# Designing an antibody against the copper chaperone CopZ

A loop histidine, flanked by a serine and two arginines, sits at the centre of this site on CopZ, a copper chaperone from Thermanaeromonas. The binder is an antibody Fv. All structures and binding outcomes here come from computation, not measurement.

Target: MSFYINEIKALMGSGKWGSQEATVTLIITNMKSDEDTRKLVNTLQTLPGVSSVVPFLSHRRLMITYNSSQITLETIGYHITKLGYHYIHKI

Starting antibody: VH: QVQLQQSGAELVRAGSSVKMSCKASGYTFTDGFINWVKQRPGQGLEWIGYIDPYDGDISYNEKFKGKTTLTVDRSSSTAYMQLRSLTSEDAAVYFCAREDDNFSPYTEGSMESWGQGTTLTVSS VL: DIQMTQTTSSLSASLGDRVTISCRASQDISNKLNWYQQKPDGTVKLLIYYASNLQSGVPSRFSGSGSGTDYSLTISNLEHEDIATYFCQQSYGLTFTFGGGTKLEIK

A model of the two together, with the target as the first chain:
Amino acid sequence: MSFYINEIKALMGSGKWGSQEATVTLIITNMKSDEDTRKLVNTLQTLPGVSSVVPFLSHRRLMITYNSSQITLETIGYHITKLGYHYIHKI
Amino acid sequence: QVQLQQSGAELVRAGSSVKMSCKASGYTFTDGFINWVKQRPGQGLEWIGYIDPYDGDISYNEKFKGKTTLTVDRSSSTAYMQLRSLTSEDAAVYFCAREDDNFSPYTEGSMESWGQGTTLTVSS
Amino acid sequence: DIQMTQTTSSLSASLGDRVTISCRASQDISNKLNWYQQKPDGTVKLLIYYASNLQSGVPSRFSGSGSGTDYSLTISNLEHEDIATYFCQQSYGLTFTFGGGTKLEIK
Repeated sequence: MSFYINEIKALMGSGKWGSQEATVTLIITNMKSDEDTRKLVNTLQTLPGVSSVVPFLSHRRLMITYNSSQITLETIGYHITKLGYHYIHKI
Repeated sequence: QVQLQQSGAELVRAGSSVKMSCKASGYTFTDGFINWVKQRPGQGLEWIGYIDPYDGDISYNEKFKGKTTLTVDRSSSTAYMQLRSLTSEDAAVYFCAREDDNFSPYTEGSMESWGQGTTLTVSS
Repeated sequence: DIQMTQTTSSLSASLGDRVTISCRASQDISNKLNWYQQKPDGTVKLLIYYASNLQSGVPSRFSGSGSGTDYSLTISNLEHEDIATYFCQQSYGLTFTFGGGTKLEIK
């Protein structure tokens, strides 16, 4: 196992209680190309409170780290939809 | 230690279907994608698709969409692949392989652990 | 789909040699390139991920290099256990694809 899996698991556990930093993974059902990933990453990374956006194109997923005191997942989802993409939040 | 134990060799008549299994152990079954790979004799490897055992999300190689069905049984930590309407082109060794779902750009799509393969022979 | 090409289908070398196996992608794959070893008995093992990272438990005589479209696997100090077929695989696109394989024999 890589050190990244342990970091991701720790973040998921610590973000549960409305702490300032949260990480979520969203399935983006119509993210199909590099162009799609660039549009999504470039837009979402500019949002105040979003600290990282990591695309996994081969699995149609975005991993988003954000400050839950500054921005909500609902707002992040709105911007995804505004760009013309459909997301699923699995928890 | 991660292990993927695949079901035994199959001899199946053309036109019928076959379902083969891949039983996982040594890790939490929902913490990894199960990929399936085809290898025809003397030829290279062809990716069929993956299934996420956590929620059943599937991605198929377009070449295999009407041919294959991927499923999981979480209670037995087993992944399944069904092939339908068998032809001689389906005669091959089929592997399952675990891909870690740690959401790292470094390990995305790398198949860390492989089953031993299931040989499918198709009779006319 | 991204086409992966291993132009050398078979390669013969002596014990202790250093060999390099090449793999070319039909487009830039941003180091999302993995190498696999398939032993004669059919067993498959990951050697290298993300172009150059050595998988846990793989001997350090294996190394990966390259970027963009051109990638290589180098095996130093060849041993009898290295008799195998070596495949590259890209994980950049929606459809994972493999090179055709390079069979290594020890003469």

Antibody residues are marked heavy or light and numbered sequentially along each chain. Initially, heavy Phe33 and Tyr50 rest against target His59, while heavy Asp52, Asp55 and Asp57 face the target's basic Arg60, Arg61 and Lys90. Each design modifies the baseline, the best antibody so far, and is compared with it.

## Design 1

Problem: What does heavy D52Y do?

Solution: Predicted affinity increases sharply, making this the baseline. Heavy Asp52 forms a salt bridge with target Arg61, which tyrosine only grazes, while heavy Tyr50 gains a hydrogen bond to target His59. With other acids nearby, this charge may be dispensable.

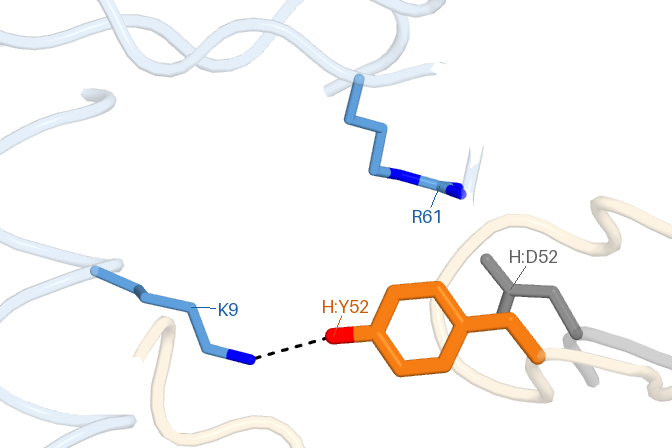
Heavy D52Y near target Lys9 and Arg61, with the old side chain gray, the new one orange and target residues blue. Only one of the repeated predictions is pictured each time, with dashes for its possible hydrogen bonds; only those that persist from model to model count as bonds in the text.

## Design 2

Problem: How does heavy F33Y fare?

Solution: Predicted affinity is much lower. The ring stays against target His59 and adds a hydrogen bond to Arg61, but heavy Tyr50 and Glu108 lose hydrogen bonds. Accommodating the hydroxyl may disturb these neighbours. The baseline stands.

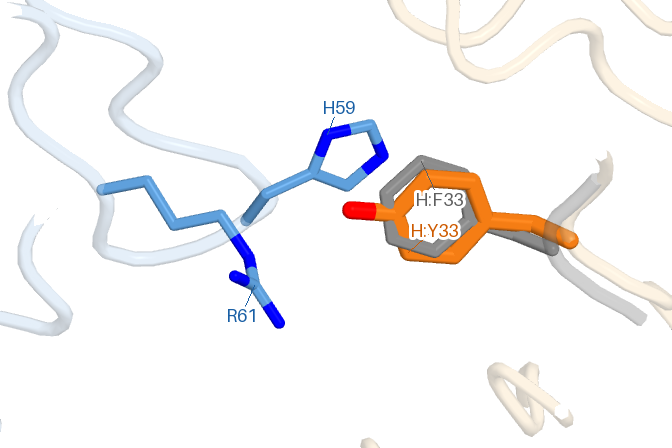
Heavy F33Y with target His59 and Arg61.

## Design 3

Problem: What follows from heavy Y52F with light L94K?

Solution: Predicted affinity decreases steeply, and neither swap stays. Light Leu94 lies against target Lys32, Leu57 and Arg60, where lysine might be repelled. The variant cannot be placed reliably, however, so its contacts and each swap's share are unknown.

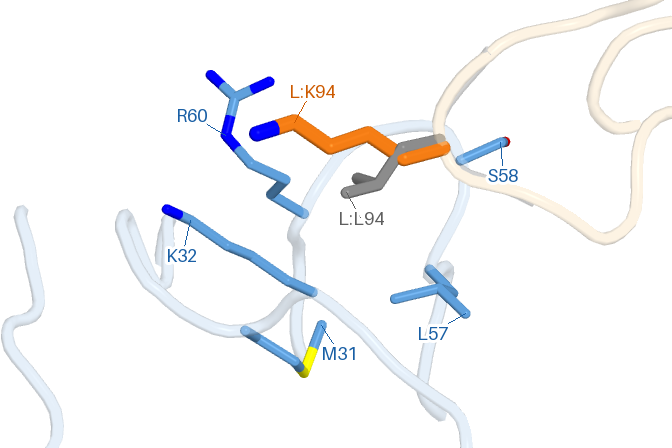
Light L94K, overlaid on the earlier pose, near target Lys32, Leu57 and Arg60.

## Design 4

Problem: Does heavy Y50W change anything?

Solution: Predicted affinity is about the same, so tyrosine stays. Tryptophan keeps the packing against target His59 without the hydrogen bond, suggesting that the ring matters more than the hydroxyl.

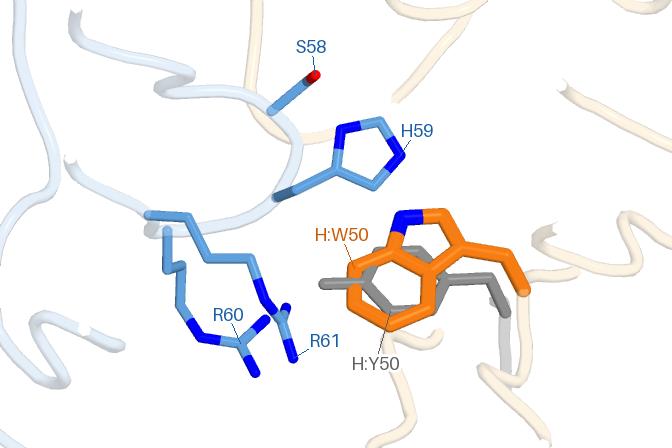
Heavy Y50W beside target Ser58, His59, Arg60 and Arg61.

## Design 5

Problem: What happens when heavy F33Y accompanies heavy N102D?

Solution: Predicted affinity decreases, and both are dropped. Heavy Tyr33 again bonds to target Arg61, and heavy Glu108 again loses its bond to the target Leu57 backbone. Neither residue at heavy 102 contacts CopZ consistently, leaving that swap's role unclear.

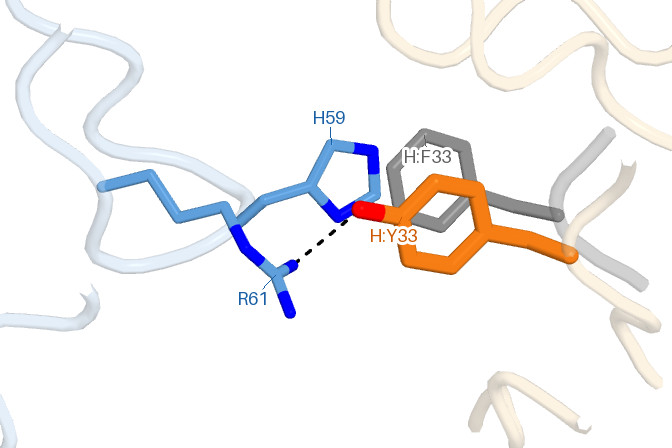
Heavy F33Y near target His59 and Arg61.

## Design 6

Problem: What is the effect of light L94G?

Solution: Predicted affinity is lower, so leucine remains. Its packing against target Lys32, Leu57 and Arg60 gives way to faint contact with Leu57 and Ser58. The side chain probably fills space that glycine leaves empty.

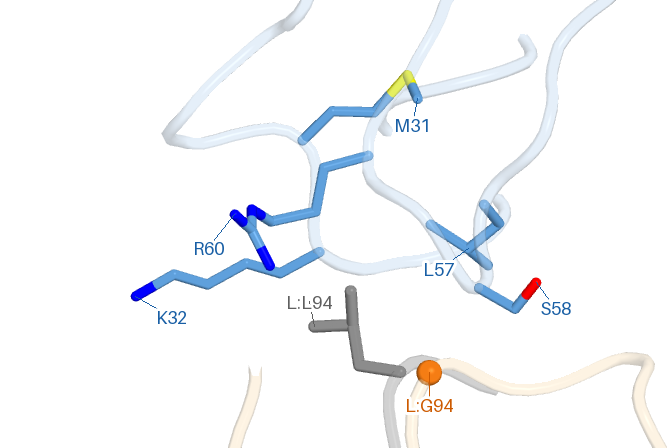
Light L94G among target Lys32, Leu57, Ser58 and Arg60.

## Design 7

Problem: How do heavy F103M and light Q27K fare together?

Solution: Predicted affinity increases, and both enter the baseline. Light Lys27 turns a glancing contact with target Asp34 into a salt bridge. Flexible heavy Met103 keeps the contact with target Phe56 and trades Thr25 for Arg61. Either swap could be responsible.

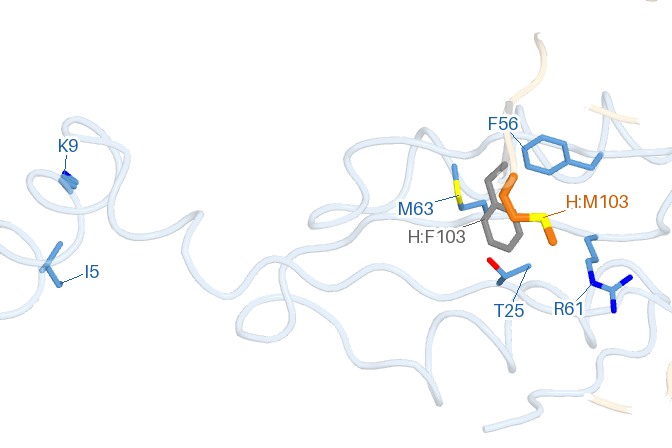
Heavy F103M with target Thr25, Phe56 and Arg61.

## Design 8

Problem: What comes of heavy S104G plus light K27L?

Solution: The pair has much lower predicted affinity and is set aside. Leucine cannot keep the salt bridge to target Asp34, a plausible cause. Heavy 104 only brushes target Phe56 either way, though glycine might loosen its loop.

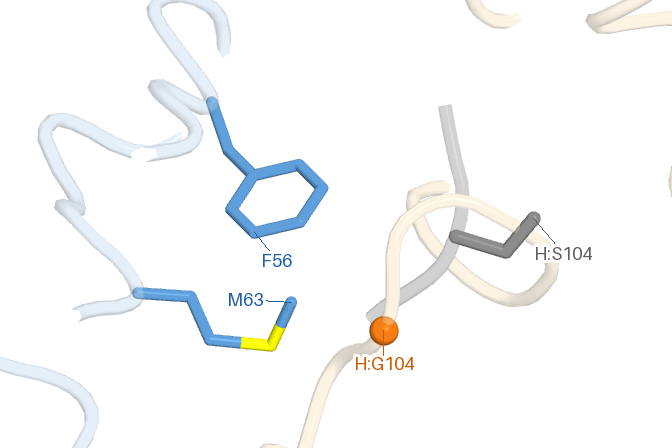
Heavy S104G near target Phe56 and Met63.

## Design 9

Problem: What do heavy S59Y and E108P do?

Solution: Predicted affinity decreases greatly, and the baseline holds. Proline still meets target Phe56 but lacks glutamate's hydrogen bonds to the side chain and backbone of target Ser58. That loss is the likelier cause, since heavy 59 remains marginal to target Arg60.

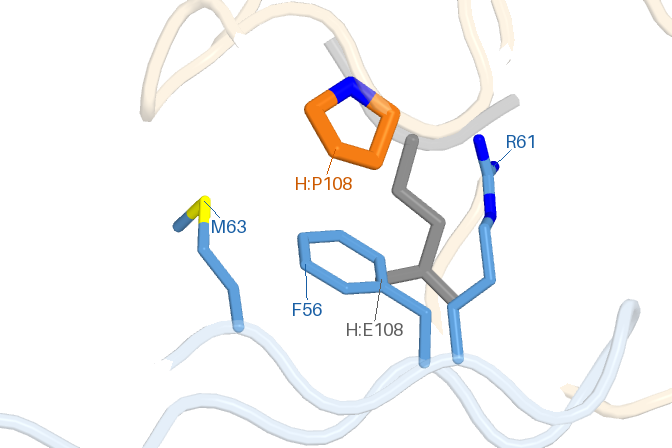
Heavy E108P near target Phe56, Arg61 and Met63, with the old binder overlaid on the new pose.

## Design 10

Problem: How does heavy Y52I with heavy D55Y compare?

Solution: Predicted affinity is far lower, so neither is kept. Heavy 55 still touches target Lys90 but loses its backbone hydrogen bond there and its salt bridge to Arg61. Heavy Asp57 also loses its bridge to that arginine, which heavy 52 still only skims. Weaker charge pairing may explain the result.

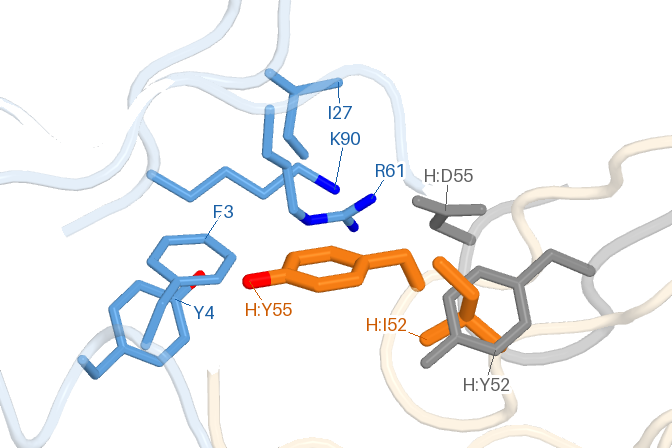
Heavy D55Y and Y52I with target Ile27, Arg61 and Lys90.

## Design 11

Problem: What does heavy M103W bring?

Solution: Predicted affinity decreases, and methionine stays. Tryptophan retains target Phe56 and Arg61 and reaches Thr25, but heavy Tyr50 loses its hydrogen bond to that arginine. The bulky ring may crowd the site.

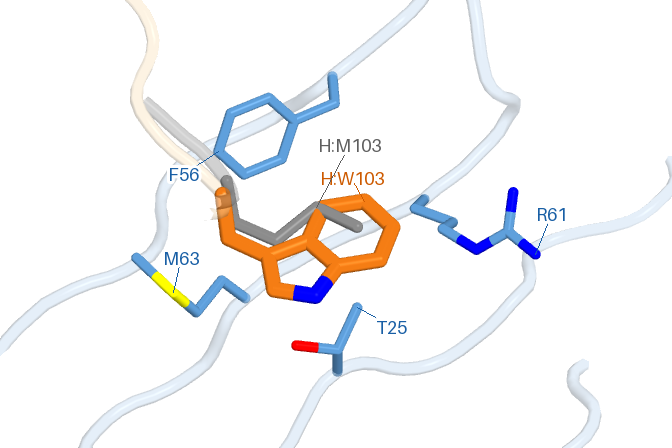
Heavy M103W beside target Thr25, Phe56 and Arg61.

## Design 12

Problem: What happens with heavy Y106S and light F96N?

Solution: Predicted affinity is higher, and both join the baseline. Light 96 gives up its packing against target Ser58, while the light Ser91 backbone gains a hydrogen bond to that serine. Removing the ring may make room, but neither new residue contacts CopZ steadily and neither is tested alone.

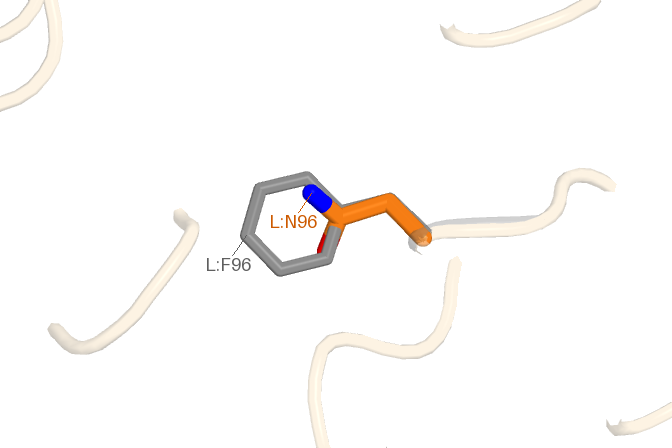
Light F96N, with the old binder overlaid on the new pose.

## Design 13

Problem: How does heavy D57L fare?

Solution: A large decrease in predicted affinity leaves the baseline unchanged. Leucine preserves contact with target Ile27 but forfeits the salt bridges to Arg60 and Arg61. Negative charge appears to be what counts here.

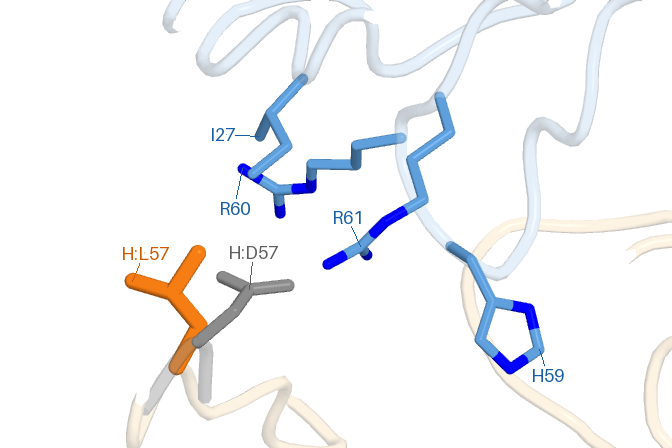
Heavy D57L with target Ile27, Arg60 and Arg61.

## Design 14

Problem: What results from light G93L with light L94S?

Solution: Predicted affinity is much lower, and both are discarded. Light Leu93 settles against target Leu57, but light 94 exchanges target Lys32 and Arg60 for Ser58, and light Ser91 loses its hydrogen bond. A neighbouring leucine apparently cannot replace the original.

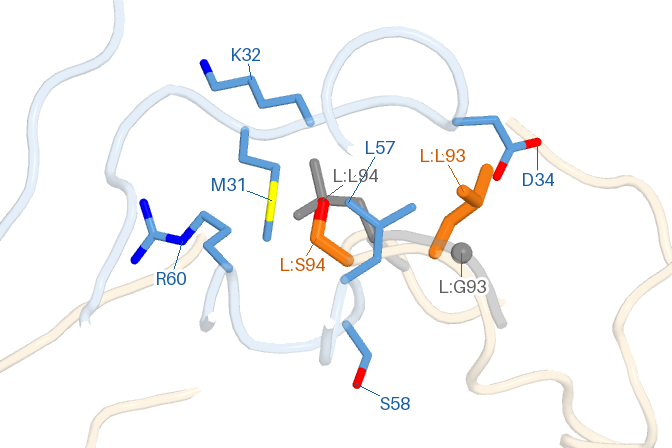
Light G93L and L94S near target Lys32, Leu57, Ser58 and Arg60.

## Design 15

Problem: What about heavy Y52G with heavy M103N?

Solution: Predicted affinity decreases sharply, so the baseline stands. Asparagine hydrogen-bonds to target Thr25 and Arg61 but abandons methionine's packing against Phe56 and His59. Glycine makes no lasting contact. Heavy Asp101 gains salt bridges while heavy Asp55 and Asp57 lose some, so the new polar contacts seem insufficient compensation.

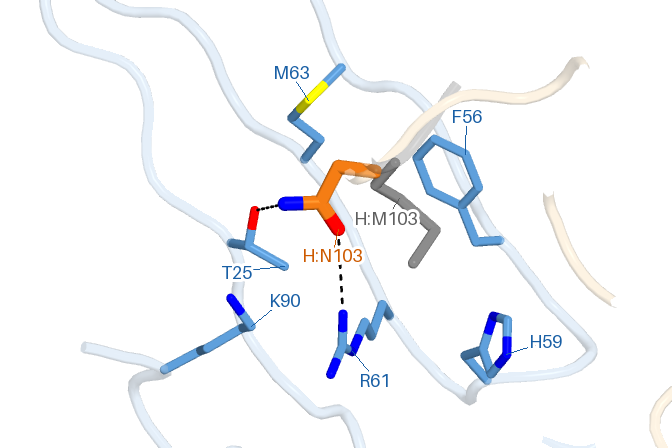
Heavy M103N among target Thr25, Phe56, His59 and Arg61.

## Design 16

Problem: What is the effect of heavy E108Q?

Solution: Predicted affinity is far lower, and glutamate stays. Glutamine keeps contact with target Phe56 and the Ser58 side chain and adds His59, but loses the bond to the Ser58 backbone. A charged carboxylate may grip this loop better than a neutral amide.

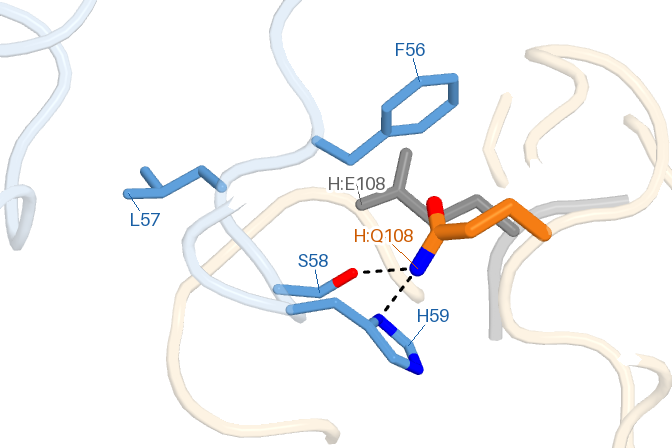
Heavy E108Q with target Phe56, Ser58 and His59.

## The final antibody

Design 12 is the best overall, with predicted affinity much higher than at the start. It carries heavy D52Y, F103M and Y106S, plus light Q27K and F96N.

Final sequence: VH: QVQLQQSGAELVRAGSSVKMSCKASGYTFTDGFINWVKQRPGQGLEWIGYIYPYDGDISYNEKFKGKTTLTVDRSSSTAYMQLRSLTSEDAAVYFCAREDDNMSPSTEGSMESWGQGTTLTVSS VL: DIQMTQTTSSLSASLGDRVTISCRASKDISNKLNWYQQKPDGTVKLLIYYASNLQSGVPSRFSGSGSGTDYSLTISNLEHEDIATYFCQQSYGLTNTFGGGTKLEIK

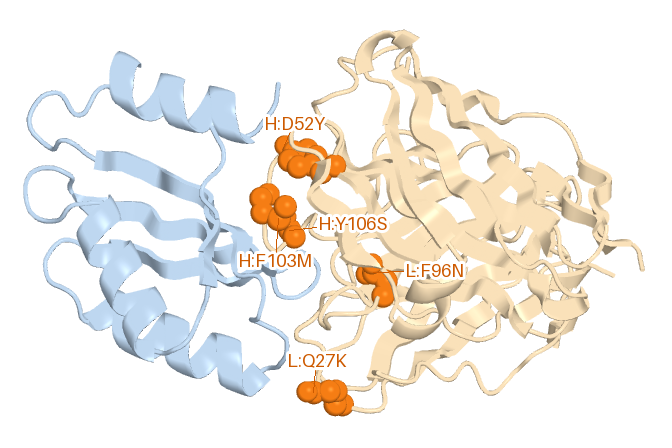
The final complex, with the target pale blue, the binder pale orange and side chains that differ from the start as orange spheres.

## What CopZ wants from a binder

The predictions most clearly favor aspartate at heavy 57, facing target Arg60 and Arg61, and glutamate at heavy 108, holding target Ser58. Paired swaps also point to heavy Asp55 near target Arg61 and Lys90, and light Lys27 opposite target Asp34. Yet a salt bridge is not always preferred: at heavy 52, tyrosine outdoes aspartate.

For packing, the predictions favor heavy Phe33 and an aromatic ring at heavy 50 against target His59, heavy Met103 against target Phe56, and light Leu94 against target Lys32 and Arg60. They disfavor neutralizing the key acids, adding a hydroxyl at heavy 33, placing tryptophan at heavy 103 or shrinking light 94. An added contact can accompany lower predicted affinity, so weigh each swap by what its neighbours lose as well.